# Mutating a minibinder against a PABS domain-containing protein

The target was a PABS domain-containing protein from leotiomyceta: MSNEIVHPTIKDGWFREISNMWPGQAMTLKVEKVLHHEKSKYQDVLIFKSTDYGNVLVLDNVIQATERDEFSYQEMITHLAMNSHPNPKKVLVIGGGDGGVLREVVKHDCVEEAILCDIDEAVIRLSKQFLPHMSVGFDHPKSKTHVGDGFKFLDDYKNTFDVIITDSSDPEGPAESLFQKPYFQLLHDALREGGVITTQAENQWLHLPLITQLKKDCKEIFPVAEYAYTTIPTYPSGQIGFMVCCKDANRNVRVPLRSWTPEEEEQKCRYYNAEIHKASFILPTFAKKALE

The starting design was an 88-residue minibinder: SEQTEEALEIFREMLRIIRREYDGHPDRKKASDAILMLQFVIEKIENKEVRHHQLLGFALFYLTKFLRGIAQSDEMREALDRYDEVDR

Backbone model:
Amino acid sequence: MSNEIVHPTIKDGWFREISNMWPGQAMTLKVEKVLHHEKSKYQDVLIFKSTDYGNVLVLDNVIQATERDEFSYQEMITHLAMNSHPNPKKVLVIGGGDGGVLREVVKHDCVEEAILCDIDEAVIRLSKQFLPHMSVGFDHPKSKTHVGDGFKFLDDYKNTFDVIITDSSDPEGPAESLFQKPYFQLLHDALREGGVITTQAENQWLHLPLITQLKKDCKEIFPVAEYAYTTIPTYPSGQIGFMVCCKDANRNVRVPLRSWTPEEEEQKCRYYNAEIHKASFILPTFAKKALE
Amino acid sequence: SEQTEEALEIFREMLRIIRREYDGHPDRKKASDAILMLQFVIEKIENKEVRHHQLLGFALFYLTKFLRGIAQSDEMREALDRYDEVDR
């Protein structure tokens, strides 16, 4: 039996990413069929098979990943932090229930324990079913999964993690810094000496004023805070940014402290390499003017 | 949902309490911050415009912890206890 396409984001066989977060534009992908639709306790979860991008995970009408290009985001948000730390043994991932970040974390032989915490069990379950190349990291012997609020979890852990990767972003509005600084303070306090974080930090084309404030708030808590970006064709305006922060004032996160051999790098990564690590902090003139 | 609406009413009650207590509050800066945080959370729940559920989860966690730290009345503490039961 063929599936009927019944979801408000899909019209005439095309998924359309319409949002006030990116007015005047919409990413569209041609839909072959809807694989799953479910409203979890926390969000609308849509998974569809696209004609040319593989399976697509959509949360609350926003593309989270496609099988064709997800590696760009997962590799960059992960390896920018992991290769800015001299020996990351204990790693926490907040969010990322599709498993992509966890997959990248466990590529580092030095890791002794990688914990993923996502509040929504549905994302984990459905990603295992429909996105097996992303969720493979859940099966690694060093991986542990906690279903729950990652920040309630984290409040019990001080000076514990070498690297924390958060796959979530910004509050908006006049109270932004009231939550944003405590958010980064909690992450800071959970890190061991020399610890590093990455967090999604928006798109310099779309949300530059928000990124400017984010960097200011991060620098009040972390002695090192730098904005980097990656290209990712299926995200709004074709890219997404990260804030990379470190507790060590002498750390240069723009240059990898650890690197694979070129042969190992090509075997482990499809987007990330030591050169693009460095290049990802080089900003276009308009963003450099606002952020530096 | 019924749980979302119940939580929203509790936050509105907390906002009324802290506004009433503001002029006599021993830490006026923190009381002012609590008012702003409550207004933010109420707006986000009412509008359902939150894109990143982990961050709203943090805001709710932090706000309730912040309010408990500055509570001046049993009325506020009871409201916080009721929220904890709904959040469960």

The site centred on a hydrophobic patch formed by target residues F151, A175, L178, F179, P182, Y183 and L186, which the binder covered with its second and third helices. At one edge, binder K65 and D87 formed salt bridges with target D155 and K152, respectively. The loop between the two binder helices reached toward target M21, Y42, Q43, D60, S169 and D170.

All structures and effects on binding described here were computed, with none measured experimentally. Each trial mutated the best design so far, called the parent.

## Trial 1: R51A

R51A left predicted affinity about the same, and the parent was kept. The binder's loop arginine had rested against target M21, while alanine found no steady partner. Elsewhere, binder K44 gained salt bridges with target D170 and E172, but binder E49 came close to the like-charged E172. These gains and losses may have cancelled out.

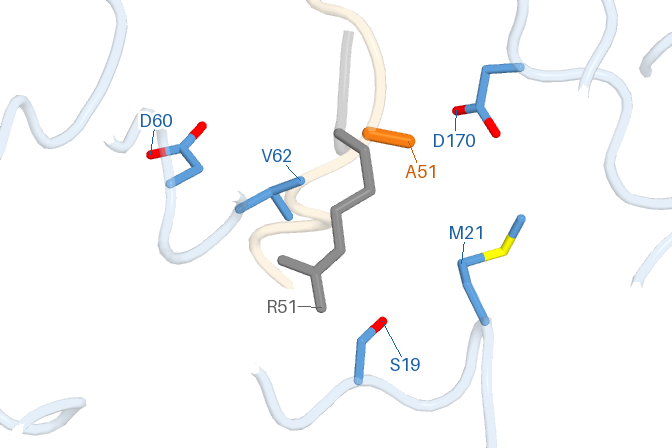
R51A near target M21, D60 and V62, with the old side chain in gray, the new one in orange and target residues in blue. Throughout, dashed lines are the polar contacts of just the one model drawn; the text goes by what most predictions agree on, which may be fewer bonds.

## Trial 2: V50A + A59V

V50A + A59V scored about level with the parent and was not carried forward. Binder loop position 50 only grazed target D60 with either side chain. In helix 3, valine at 59 lay against target F179, as alanine had. Binder Q54 picked up a contact with target D118 and a hydrogen bond to the backbone of I119, with no evident net benefit.

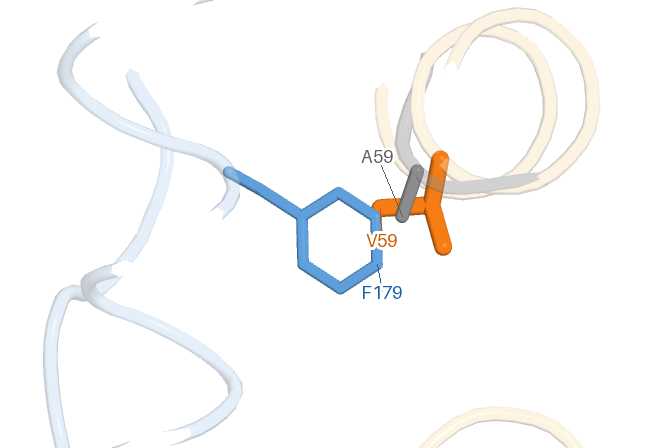
A59V beside target F179.

## Trial 3: L55M + A59M

Predicted affinity increased with L55M + A59M, which became the parent. In the binder's loop, L55 had touched target S169 and D170; methionine kept S169 and exchanged D170 for P171 and Y183. Binder M59 retained target F179 and also reached P171, while binder F40 gained a contact with target E172.

Long, flexible, nonpolar side chains plausibly suited the proline and aromatic rings here, though neither mutation was tested alone.

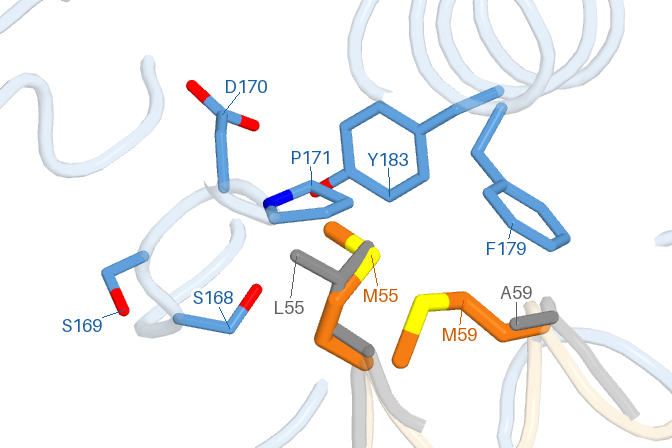
L55M + A59M among target S169, D170, P171, F179 and Y183.

## Trial 4: R20E

R20E made no appreciable difference to predicted affinity, so the parent stayed. Position 20 sat in the binder's first helix, where neither arginine nor glutamate made lasting contact with the target.

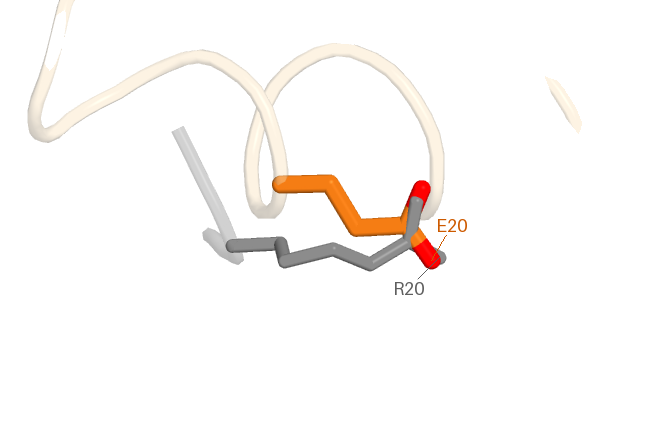
R20E, with no target residue close enough to be drawn.

## Trial 5: L63F

L63F scored below the parent and was dropped. Leucine in binder helix 3 had only brushed target F179, whereas phenylalanine packed against it. The added contact did not explain the decrease, although a rigid ring may have been hard to fit among the binder side chains already surrounding F179.

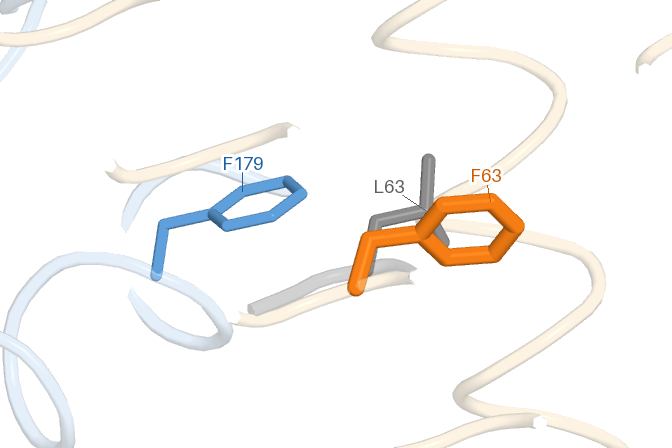
L63F next to target F179.

## Trial 6: M59Q

M59Q increased predicted affinity and was carried forward alongside L55M. Glutamine in helix 3 stayed against target F179 but gave up methionine's contact with P171, and the binder shifted on the target. Binder H52 now lay against target K41 and Y42, and binder Q54 hydrogen-bonded to Y42. Binder F40, H53 and Q54 lost contacts with target E172, Q43 and G95, respectively.

Glutamine is close to methionine in length but ends in a polar amide. It made no new contact itself, so the gain may have come from the loop's new seating around target Y42.

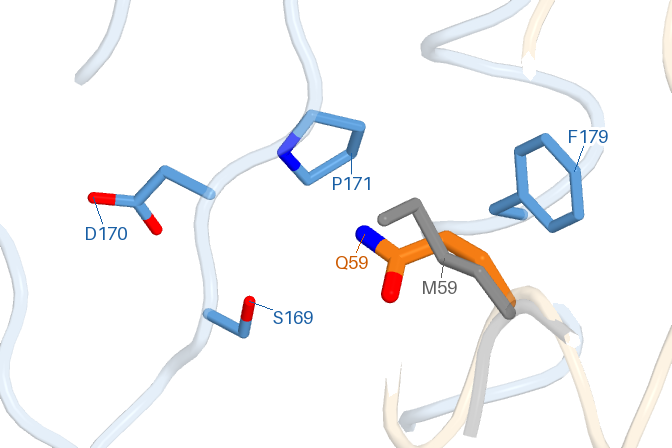
M59Q with target S169, D170, P171 and F179.

## Trial 7: H52N + F61R

With H52N + F61R, predicted affinity decreased, and neither mutation was kept. Binder H52 had leaned on target K41 and Y42, but asparagine merely skimmed D167 and S168. In helix 3, F61 had packed against target F151, K152 and D155; arginine instead formed a salt bridge with D149.

The pose moved, separating binder Q54 and M55 from target Y42, and binder F58 from target F179. The new salt bridge apparently did not make up for these losses, though either mutation could have been responsible.

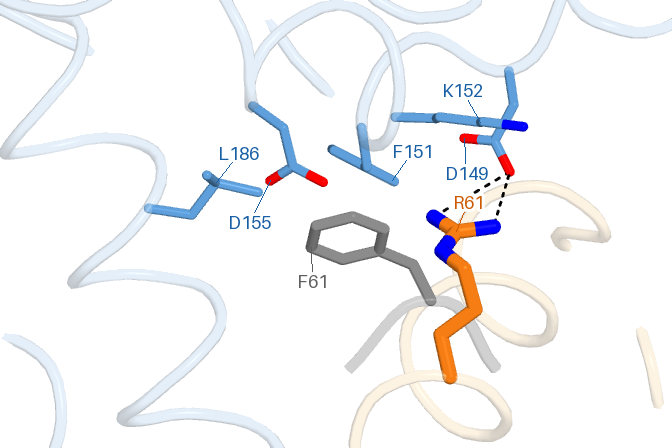
F61R near target D149, F151, K152 and D155.

## Trial 8: Q54P

The Q54P variant scored below the parent and was set aside. Glutamine in the binder's loop had both touched and hydrogen-bonded to target Y42, while proline held no stable contact. As the binder moved, its H52 left target K41 and its M55 traded target Y42 for Y183, although its Q59 gained a hydrogen bond to target E176.

Proline lacks glutamine's side-chain amide and restricts the backbone, and either property could have unsettled the loop.

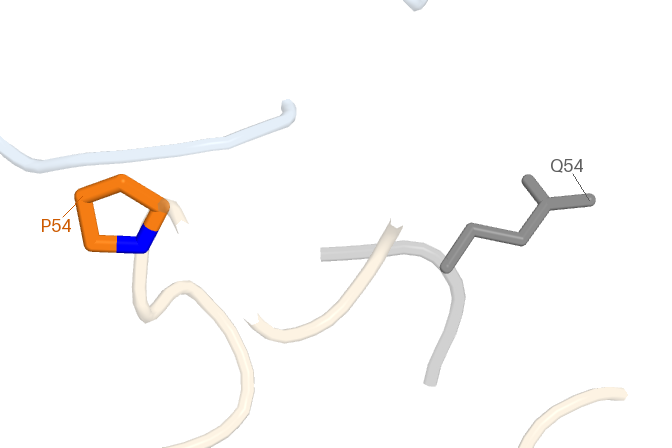
Q54P, with the old binder laid onto the new pose and no target residue near enough to be drawn.

## Trial 9: R20E

Tried again on the parent carrying Q59, R20E decreased predicted affinity and was discarded. Neither residue at this helix 1 position engaged the target, yet the pose changed. Binder H52 lost target K41 and Y42, and binder Q54 lost its hydrogen bond to Y42. Binder H53 took up Y42 instead, and binder K44 paired with target D170.

Nothing at position 20 itself explained this, but a mutation that was neutral in one parent proved costly in another.

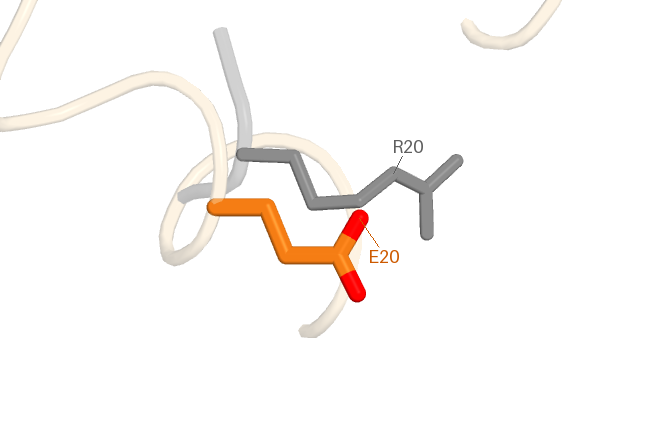
R20E on the binder, with no target residue within drawing distance.

## Trial 10: D33F

D33F scored far below the parent, which remained in place. Aspartate in binder helix 2 had sat against target L178. Phenylalanine might seem a better partner for leucine, but it made no steady target contact, and binder M37 lost L178 too. The ring may have been too bulky for this end of the patch.

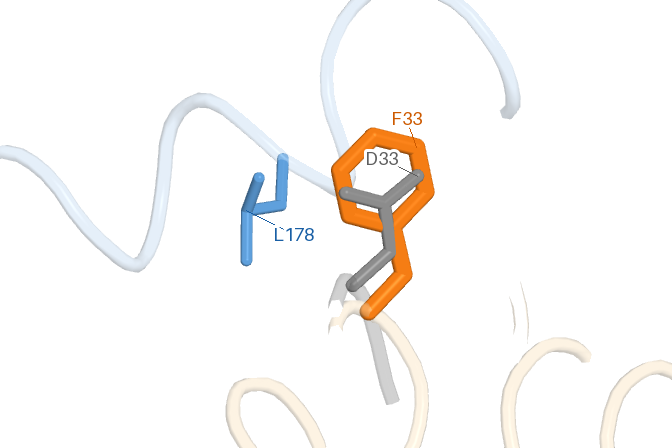
D33F near target L178.

## Trial 11: R51Y

Predicted affinity decreased with R51Y, so arginine stayed. In this parent, binder R51 lay along target K39, Y42 and Q43, despite sharing K39's positive charge. Tyrosine settled against target M21 instead, and the pose shifted. Binder H52 lost target K41 and Y42, and the hydrogen bond from binder Q54 to Y42 disappeared, while binder H53 bonded to target D60 and the Y42 backbone.

These contacts resembled those of the starting design, suggesting that arginine helped hold the loop's newer arrangement.

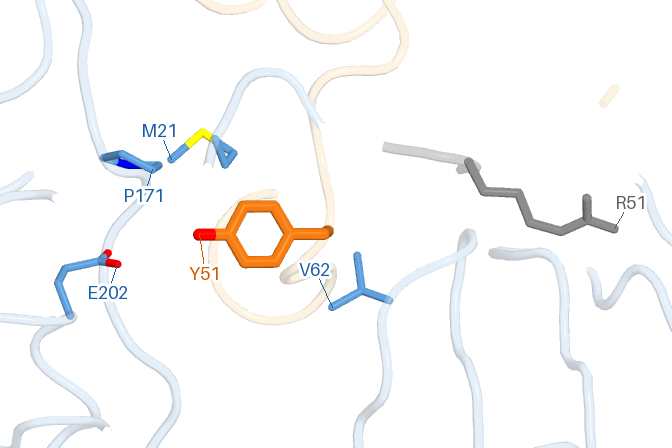
R51Y with target M21, V62, P171 and E202, the old binder laid onto the new pose.

## Trial 12: F40E + H52S

F40E + H52S sharply decreased predicted affinity and was rejected. In the parent, F40 on helix 2 had covered target P171, A175 and F179, and loop residue H52 had met target K41 and Y42. The variant could not be placed reliably on the target, so its contacts were unknown. A charge facing a nonpolar surface and a shortened loop side chain were both plausible causes.

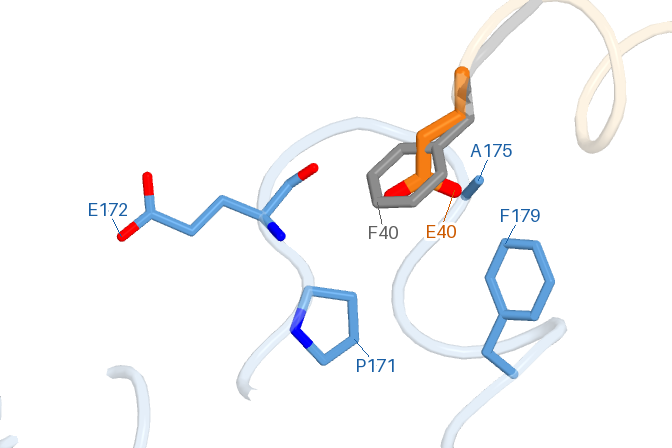
F40E laid onto the earlier design's pose, near target P171, E172, A175 and F179.

## Trial 13: F61L

F61L scored above the parent and replaced it. Leucine in binder helix 3 kept phenylalanine's contacts with target F151 and D155 but no longer touched K152. A smaller side chain that was still nonpolar may have fitted more comfortably where the hydrophobic patch met its charged rim, although the contacts alone did not account for the gain.

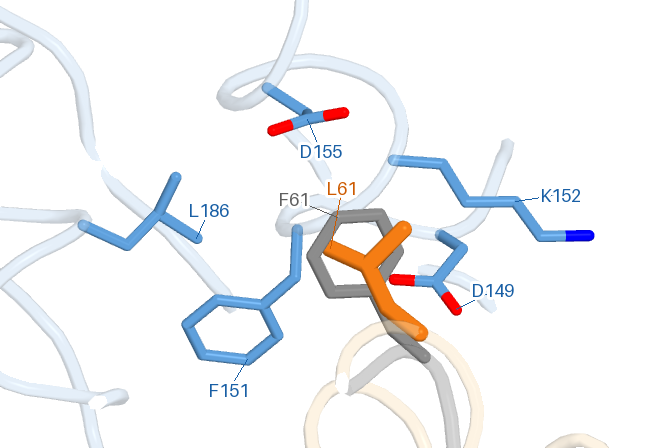
F61L beside target F151, K152, D155 and L186.

## Trial 14: R51K + F58V

R51K + F58V brought a large decrease in predicted affinity and was not retained. Binder R51 had lain against target K39, Y42 and Q43 and hydrogen-bonded to the S40 backbone; lysine instead formed a salt bridge with target E172. In helix 3, F58 had spanned target F151, F179, P182, Y183 and L186, whereas valine reached only F151 and Y183.

The binder also moved, pulling its H52 off target K41 and Y42 and breaking the hydrogen bond from its Q54 to Y42. Losing the ring probably left the patch underfilled, but that effect could not be separated from the loop mutation.

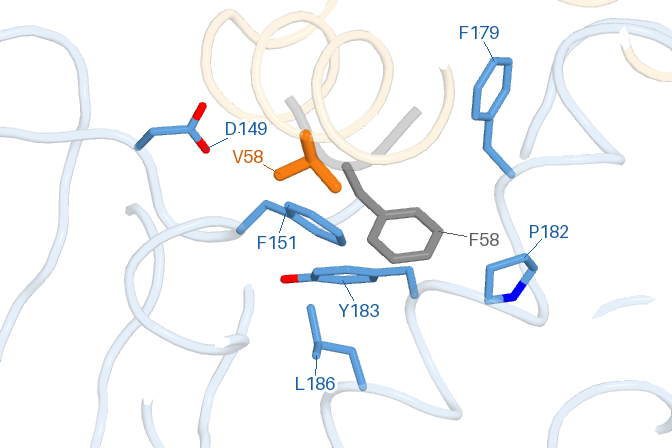
F58V among target F151, F179, P182, Y183 and L186.

## The final design: L55M + A59Q + F61L

The best design overall came from trial 13: SEQTEEALEIFREMLRIIRREYDGHPDRKKASDAILMLQFVIEKIENKEVRHHQMLGFQLLYLTKFLRGIAQSDEMREALDRYDEVDR

It carried L55M + A59Q + F61L, with position 59 having passed through methionine. It scored far above the starting design, and its interface was predicted with confidence.

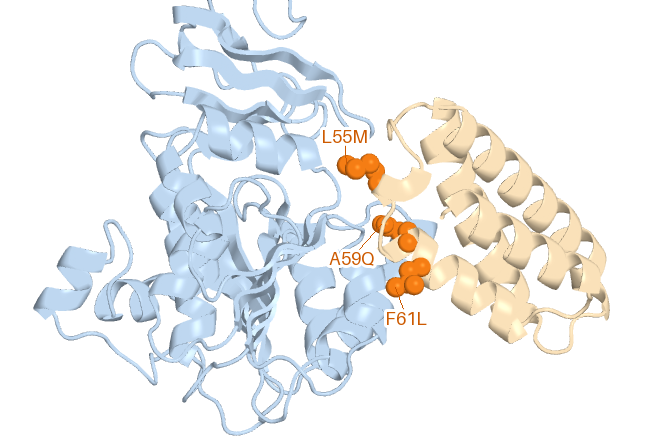
The final complex, with the target in pale blue, the binder in pale orange and the side chains that differ from the start as orange spheres.

## What this target wants from a binder

The predictions favored nonpolar cover for the target's hydrophobic patch: binder L36 and M37 against L178, and the aromatic F40, F58 and Y62 around F179. Variants that put a charge at 40 or a small side chain at 58 fared far worse, though each carried a second mutation. Extra aromatic bulk at binder positions 33 and 63 was disfavored, strongly so at 33.

At the edges, the predictions preferred glutamine to methionine at binder position 59, and leucine to phenylalanine at 61. The final design also kept the salt bridges from its K65 and D87 to target D155 and K152.

Finally, they favored a binder loop gathered around target Y42, with arginine at 51, histidine at 52, a hydrogen-bonding glutamine at 54 and methionine at 55. Once that arrangement had appeared, every variant that disturbed it scored below its parent, even when it gained a salt bridge or hydrogen bond elsewhere.